Biochemist: The target is a bacterial GIY-YIG nuclease family protein: MEEIDNLFKSSKFLEGNCSGIYFLFDGNELVYIGKGWNCLLRIAEHTRKDSDKKFTSWNYISINDINEYNRIEKELIKKHNPKYNKTHNNQKDTIQ

The starting binder is a nanobody: QVQLQESGGGLVQAGGSLRLSCAVSGSKVDDLNVDWYRQAPGKQRELVASLNFVGIPSYADSVKGRFTITRDNAKNTVYLQMNSLKPEDTAVYYCHAYDGLPPPGQRPEHYWGQGTQVTVSS

This is the structural model for those sequences.
Amino acid sequence: MEEIDNLFKSSKFLEGNCSGIYFLFDGNELVYIGKGWNCLLRIAEHTRKDSDKKFTSWNYISINDINEYNRIEKELIKKHNPKYNKTHNNQKDTIQ
Amino acid sequence: QVQLQESGGGLVQAGGSLRLSCAVSGSKVDDLNVDWYRQAPGKQRELVASLNFVGIPSYADSVKGRFTITRDNAKNTVYLQMNSLKPEDTAVYYCHAYDGLPPPGQRPEHYWGQGTQVTVSS
């Protein structure tokens, strides 16, 4: 039972807000900007073999308010015009 | 080359207000995370306020509700509006910036202003 107690004490809480804006990079190039209530889930979906986005790294910024990250994502896409936001993407990636 | 130039410091009575400016050259201000730090004599430099490159502010607990960080992209300038000033706010205030979207795995270059003195008399 001491091993289970130690695991419990060292375990990580499933918390930390990951809603907001995420960014995909191919090398040094910003290639996609997306949003979601769970940016980590959204990024993981882009790693699927059937994804049409090639990227090597990612990051995200937590933004709690959905109206804020919806607005900011549009502004960032307009400002940076990443290639995967303009060539094929008529729909935003959305997960309920 | 990114350069930061602070202004707006001075002497003010307790309870008064002051607005600091950080003019940015060599980059667009909305490409940067911009912070205000302060350092009183004999104290460690401390973070006061931040505005990340997407425009979301954060504040040290000691200044929440009294200080407001904003930016004006047309003037390429970040402001720190300081209200309800207290003698303990007396310090040199520094503007600090670094790239908002640096290449992953690379440390962003950090830029500092020269500092501007704020003195709050009781």

How does it sit?

Structural biologist: With each chain numbered sequentially, Asp30 and Asp31 in CDR1 form salt bridges with the target's Lys79. In CDR2, Phe53, Val54 and Ile56 cover a hydrophobic patch made of the target's Phe23, Ile61, Ile63, Ile72 and Leu76. In CDR3, Leu101 meets target Phe23, Pro103 meets Asn28, and Pro104 meets Phe25 and Ser57. These structures and all the outcomes are computed, with no measurements behind them.

Biochemist: Is E109P predicted to be a stronger binder, a weaker one, or no different?

Structural biologist: Stronger, so it becomes the template. Neither glutamate nor proline at this CDR3 position touches the target consistently, so contacts don't explain the gain. Proline may stiffen the loop.

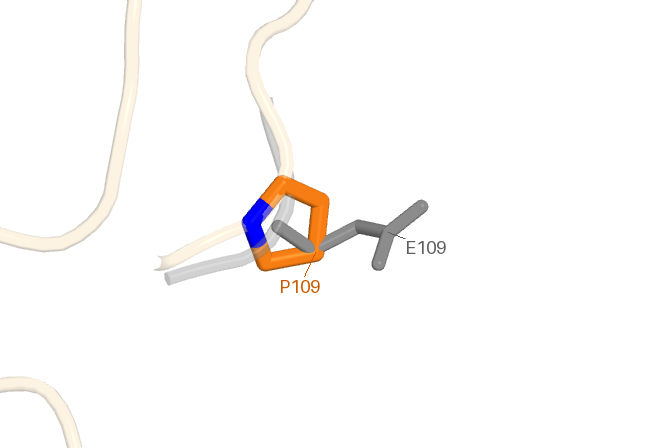
E109P with no target residue close enough to draw; close-ups show old side chains in gray, new ones in orange and target residues in blue. These views use one predicted model apiece and draw its polar contacts as dashes; the discussion ignores those that don't recur across predictions.

Biochemist: True or false: I56G and the template should bind about equally.

Structural biologist: False; this mutant is predicted to bind far worse. Ile56 rests against the target's Ile63 and Ile72, and with glycine no reliable pose emerges. Losing the side chain probably uncovers that patch and loosens CDR2.

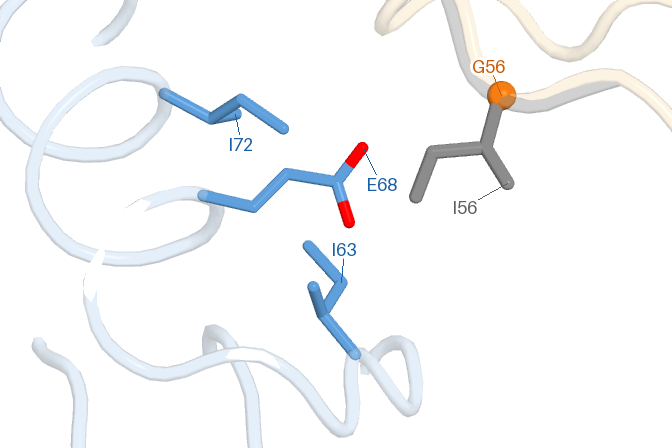
I56G laid onto the earlier design's pose, with target Ile63, Glu68 and Ile72.

Biochemist: What does L101F do to binding strength?

Structural biologist: Predicted strength drops sharply. Leu101 lies against target Phe23, and the mutant has no convincing placement. Phenylalanine is hydrophobic too, but its broad, rigid ring may not fit there.

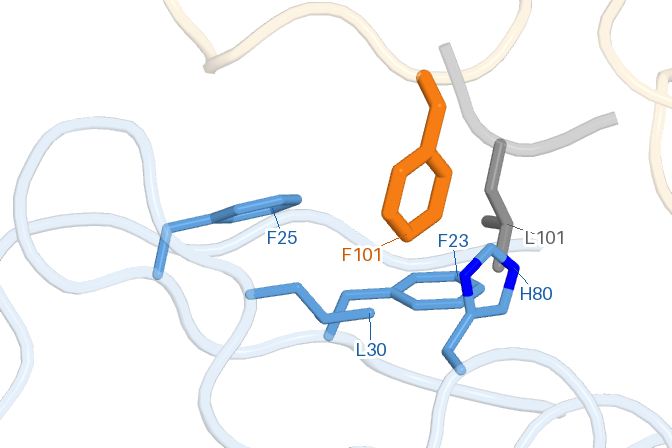
L101F with target Phe23, Phe25, Leu30 and His80.

Biochemist: Would you class P102V as affinity-enhancing, affinity-reducing or neutral?

Structural biologist: Enhancing, by prediction, and it joins E109P in the template. Pro102 has no stable contact, and valine only grazes target Phe25. However, the binder's Pro103 gains contact with Phe25, and its Pro104 with Trp58. Removing one of three consecutive prolines may let CDR3 settle closer.

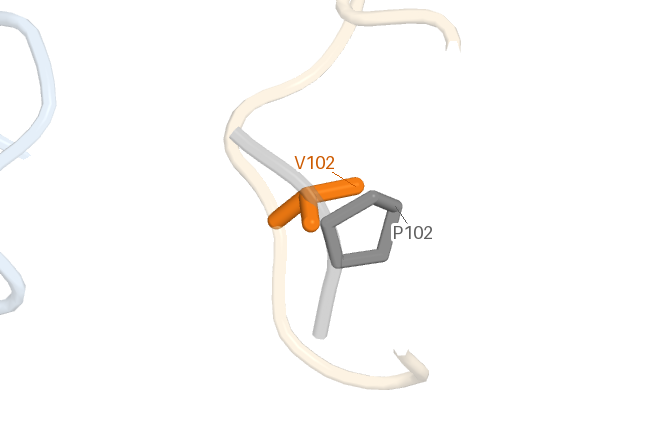
P102V, with no target residue near enough to be drawn.

Biochemist: What's F53Q likely to do to binding?

Structural biologist: Likely diminish it greatly. The Phe53 ring sits against the target's Phe23 and Ile61, while the glutamine mutant cannot be docked with confidence. A polar amide is presumably a poor partner for those greasy side chains.

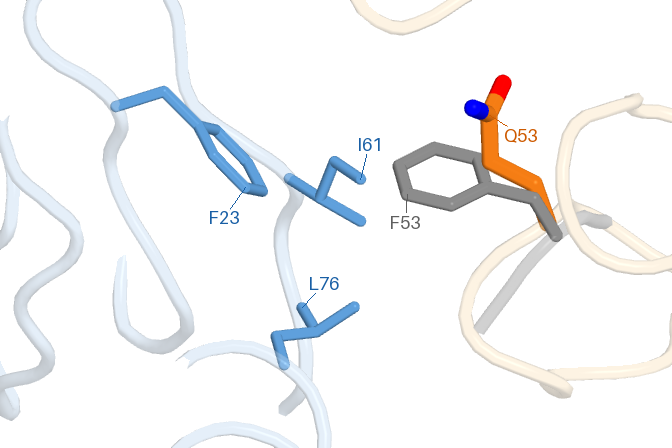
F53Q with target Phe23, Ile61 and Leu76.

Biochemist: Is L101Y likely to make the binder stickier?

Structural biologist: No, likely much less sticky. In the current template, Leu101 nestles among the target's Phe23, Phe25 and His80. Tyrosine, like phenylalanine, leaves the pose uncertain, which suggests an aromatic ring is the wrong shape for this space.

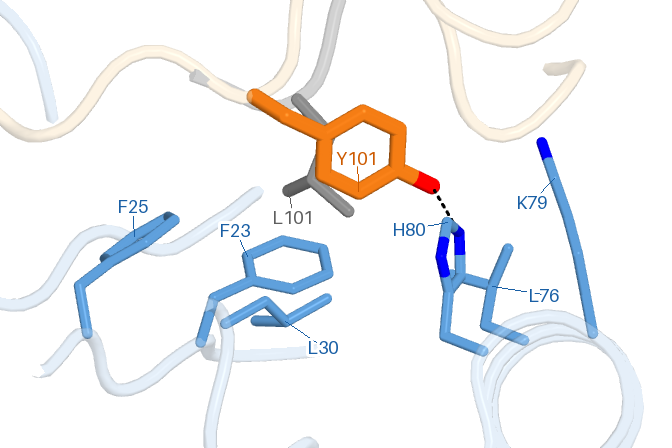
L101Y with target Phe23, Phe25, Leu30, Leu76, Lys79 and His80.

Biochemist: Where does I56V fall: stronger, weaker or unchanged?

Structural biologist: About unchanged in the prediction, so the template keeps isoleucine. Ile56 now leans only on target Ile63, and valine preserves that contact. Given the glycine result, a branched hydrophobic side chain seems to matter, while one extra carbon does not.

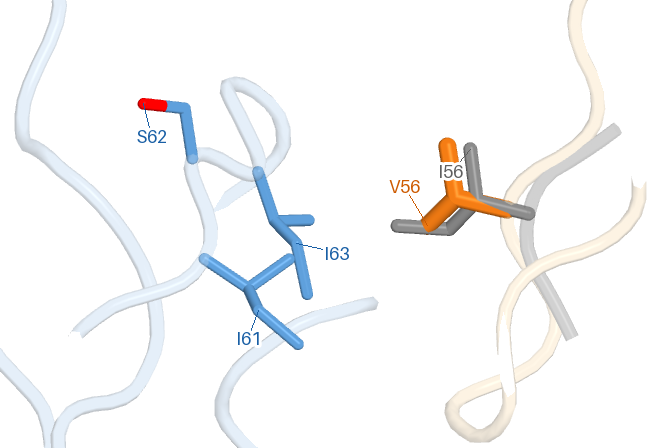
I56V with target Ile61, Ser62 and Ile63.

Biochemist: Suppose I claim D30A binds about as well as the template.

Structural biologist: False; it is expected to bind worse. Alanine retains the backbone hydrogen bond to target Lys79 but cannot make the salt bridge. The binder's Val54 also loses touch with target Leu76, so the charge pair may help seat the neighbouring loop.

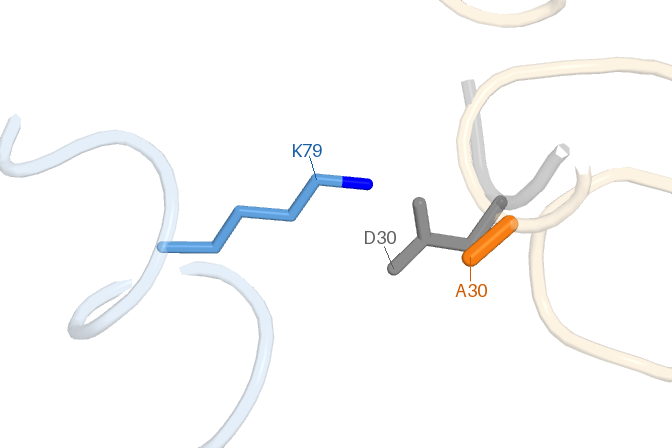
D30A with target Lys79.

Biochemist: How does L101T affect binding strength?

Structural biologist: Computed strength falls steeply, and no dependable pose remains. Threonine is shorter and more polar than leucine, and probably cannot fill the space among the target's Phe23, Phe25 and His80. Going smaller fares as badly as going larger.

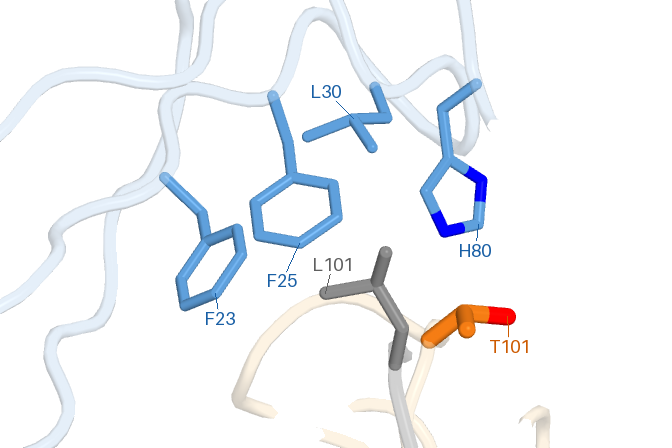
L101T with target Phe23, Phe25, Leu30 and His80.

Biochemist: Is V54F enhancing, reducing or neutral for affinity?

Structural biologist: Strongly reducing, as modelled. Val54 tucks between Ile61 on a target strand and Ile72 and Leu76 on a helix. With phenylalanine the binder finds no clear position, perhaps because the ring overfills that groove.

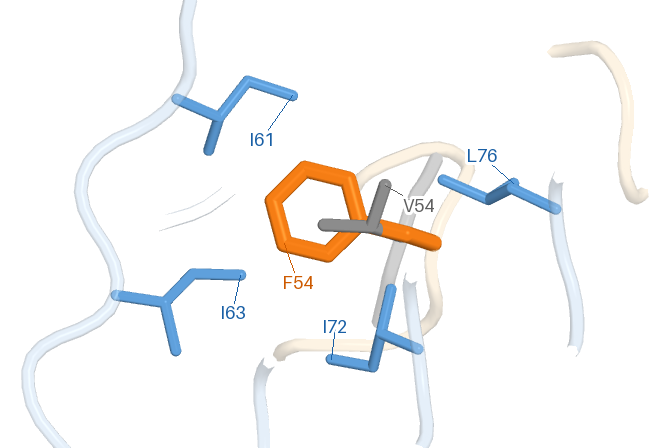
V54F with target Ile61, Ile63, Ile72 and Leu76.

Biochemist: What should L101R do to binding?

Structural biologist: Likely weaken it severely. Leucine's contacts with the target's Phe23, Phe25 and His80 give way to an unresolved pose. Arginine brings a long, charged side chain to a largely nonpolar site, which appears to need both leucine's shape and its chemistry.

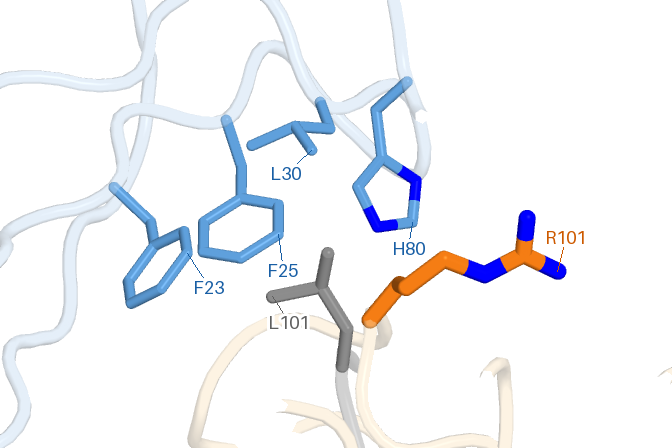
L101R with target Phe23, Phe25, Leu30 and His80.

Biochemist: Would F53I make it stickier?

Structural biologist: No, likely less sticky, though the loss is smaller than with glutamine. Phe53 engages the target's Phe23 and Ile61, whereas isoleucine merely brushes Ile61, and the binder's Val54 slips off target Leu76. Hydrophobicity seems to help, but the ring's reach and flat face apparently matter too.

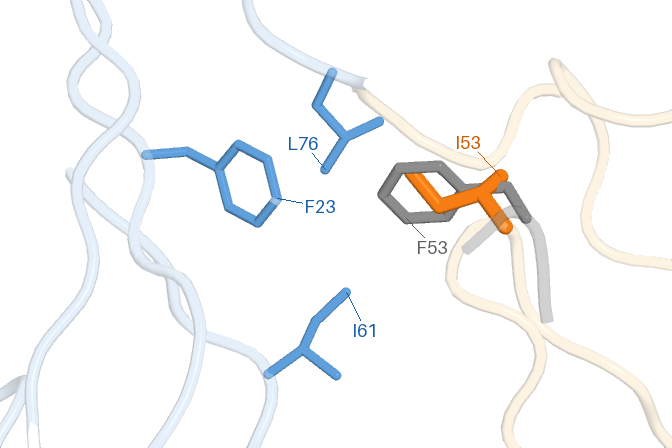
F53I with target Phe23, Ile61 and Leu76.

Biochemist: Which bin does P103M go in: stronger, weaker or no change?

Structural biologist: Much weaker, according to the prediction. Pro103 fits against the target's Phe25 and Asn28, and methionine yields no trustworthy arrangement. Proline may supply both a compact contact and a backbone bend that a flexible chain cannot hold.

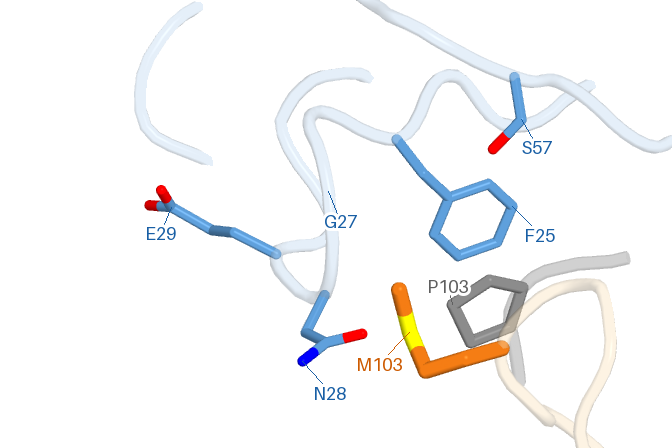
P103M with target Phe25, Gly27, Asn28, Glu29 and Ser57.

Biochemist: P103F binds about like the template: true or false?

Structural biologist: False; predicted binding is far worse. Again no credible pose replaces proline's contacts with target Phe25 and Asn28. Both replacements are larger and free the backbone, so crowding and lost rigidity can't be told apart.

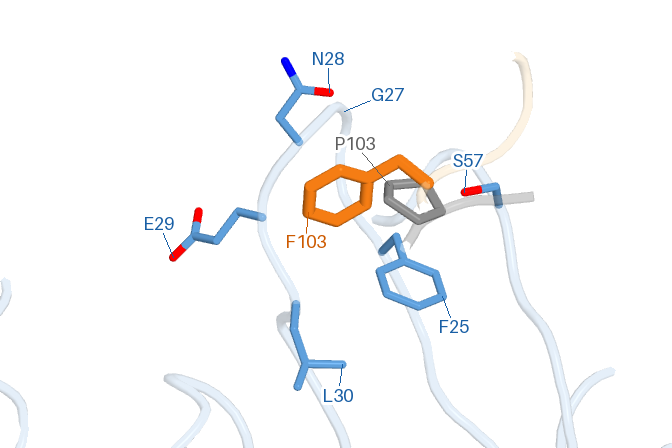
P103F with target Phe25, Gly27, Asn28, Glu29, Leu30 and Ser57.

Biochemist: What is the impact of D31G on binding strength?

Structural biologist: It is predicted to decrease. Asp31 forms a salt bridge with target Lys79, which glycine hardly reaches. Together with D30A, this suggests that each aspartate contributes, although glycine could also make CDR1 floppier.

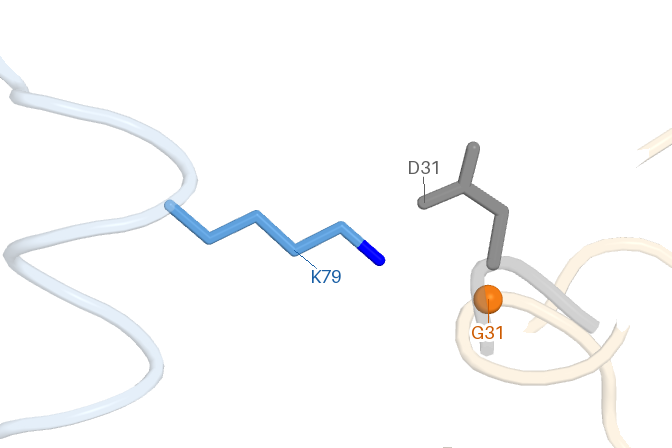
D31G with target Lys79.

Biochemist: How would you classify P104I: enhancing, reducing or neutral?

Structural biologist: Affinity-enhancing in the prediction, and it is carried forward. Pro104 contacts the target's Phe25, Ser57 and Trp58. Isoleucine lies against Trp58 and Asn59, and its main chain hydrogen-bonds to that of Trp58. The binder's Val102 gains a backbone hydrogen bond to target Asn59, while Pro103 loses contact with target Asn28. Unlike proline, isoleucine has a backbone NH, which plausibly helps CDR3 pair with this strand.

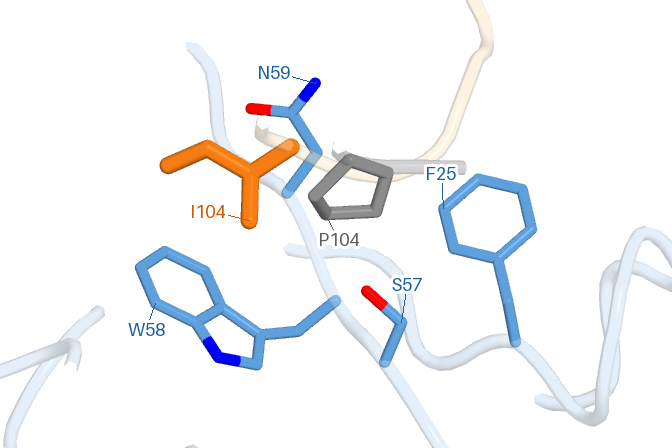
P104I with target Phe25, Ser57, Trp58 and Asn59.

Biochemist: Which design comes out best overall?

Structural biologist: E109P/P102V/P104I, which is predicted to bind far better than the start, with moderate confidence in its interface. Its Gln106 also hydrogen-bonds to target Asn28. The sequence is: QVQLQESGGGLVQAGGSLRLSCAVSGSKVDDLNVDWYRQAPGKQRELVASLNFVGIPSYADSVKGRFTITRDNAKNTVYLQMNSLKPEDTAVYYCHAYDGLVPIGQRPPHYWGQGTQVTVSS

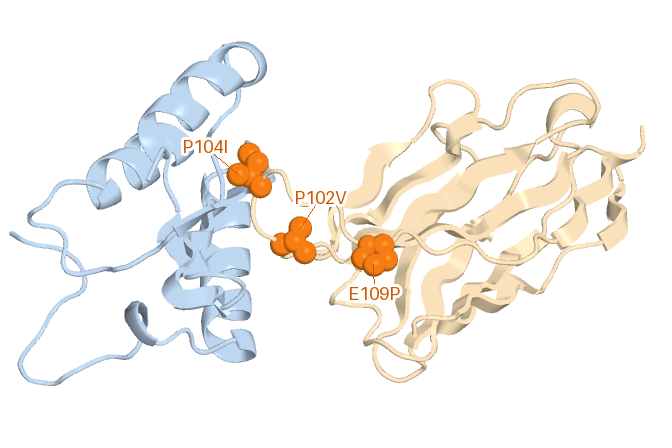
The whole final complex, with the target in pale blue, the binder in pale orange and side chains that differ from the start as orange spheres.

Biochemist: So what does this target want from a binder?

Structural biologist: The predictions favor closely fitted hydrophobic side chains: phenylalanine at binder position 53, compact valine at 54, isoleucine or valine at 56, and leucine at 101. Beside these, aspartates at 30 and 31 pair with target Lys79. In CDR3, they favor proline at 103 and 109, but valine at 102 and isoleucine at 104, where the backbone bonds to the target's Trp58 and Asn59. They argue against aromatic rings at binder positions 54, 101 and 103, polar or charged replacements at 53 and 101, giving up Pro103, and stripping the side chains at 30, 31 or 56.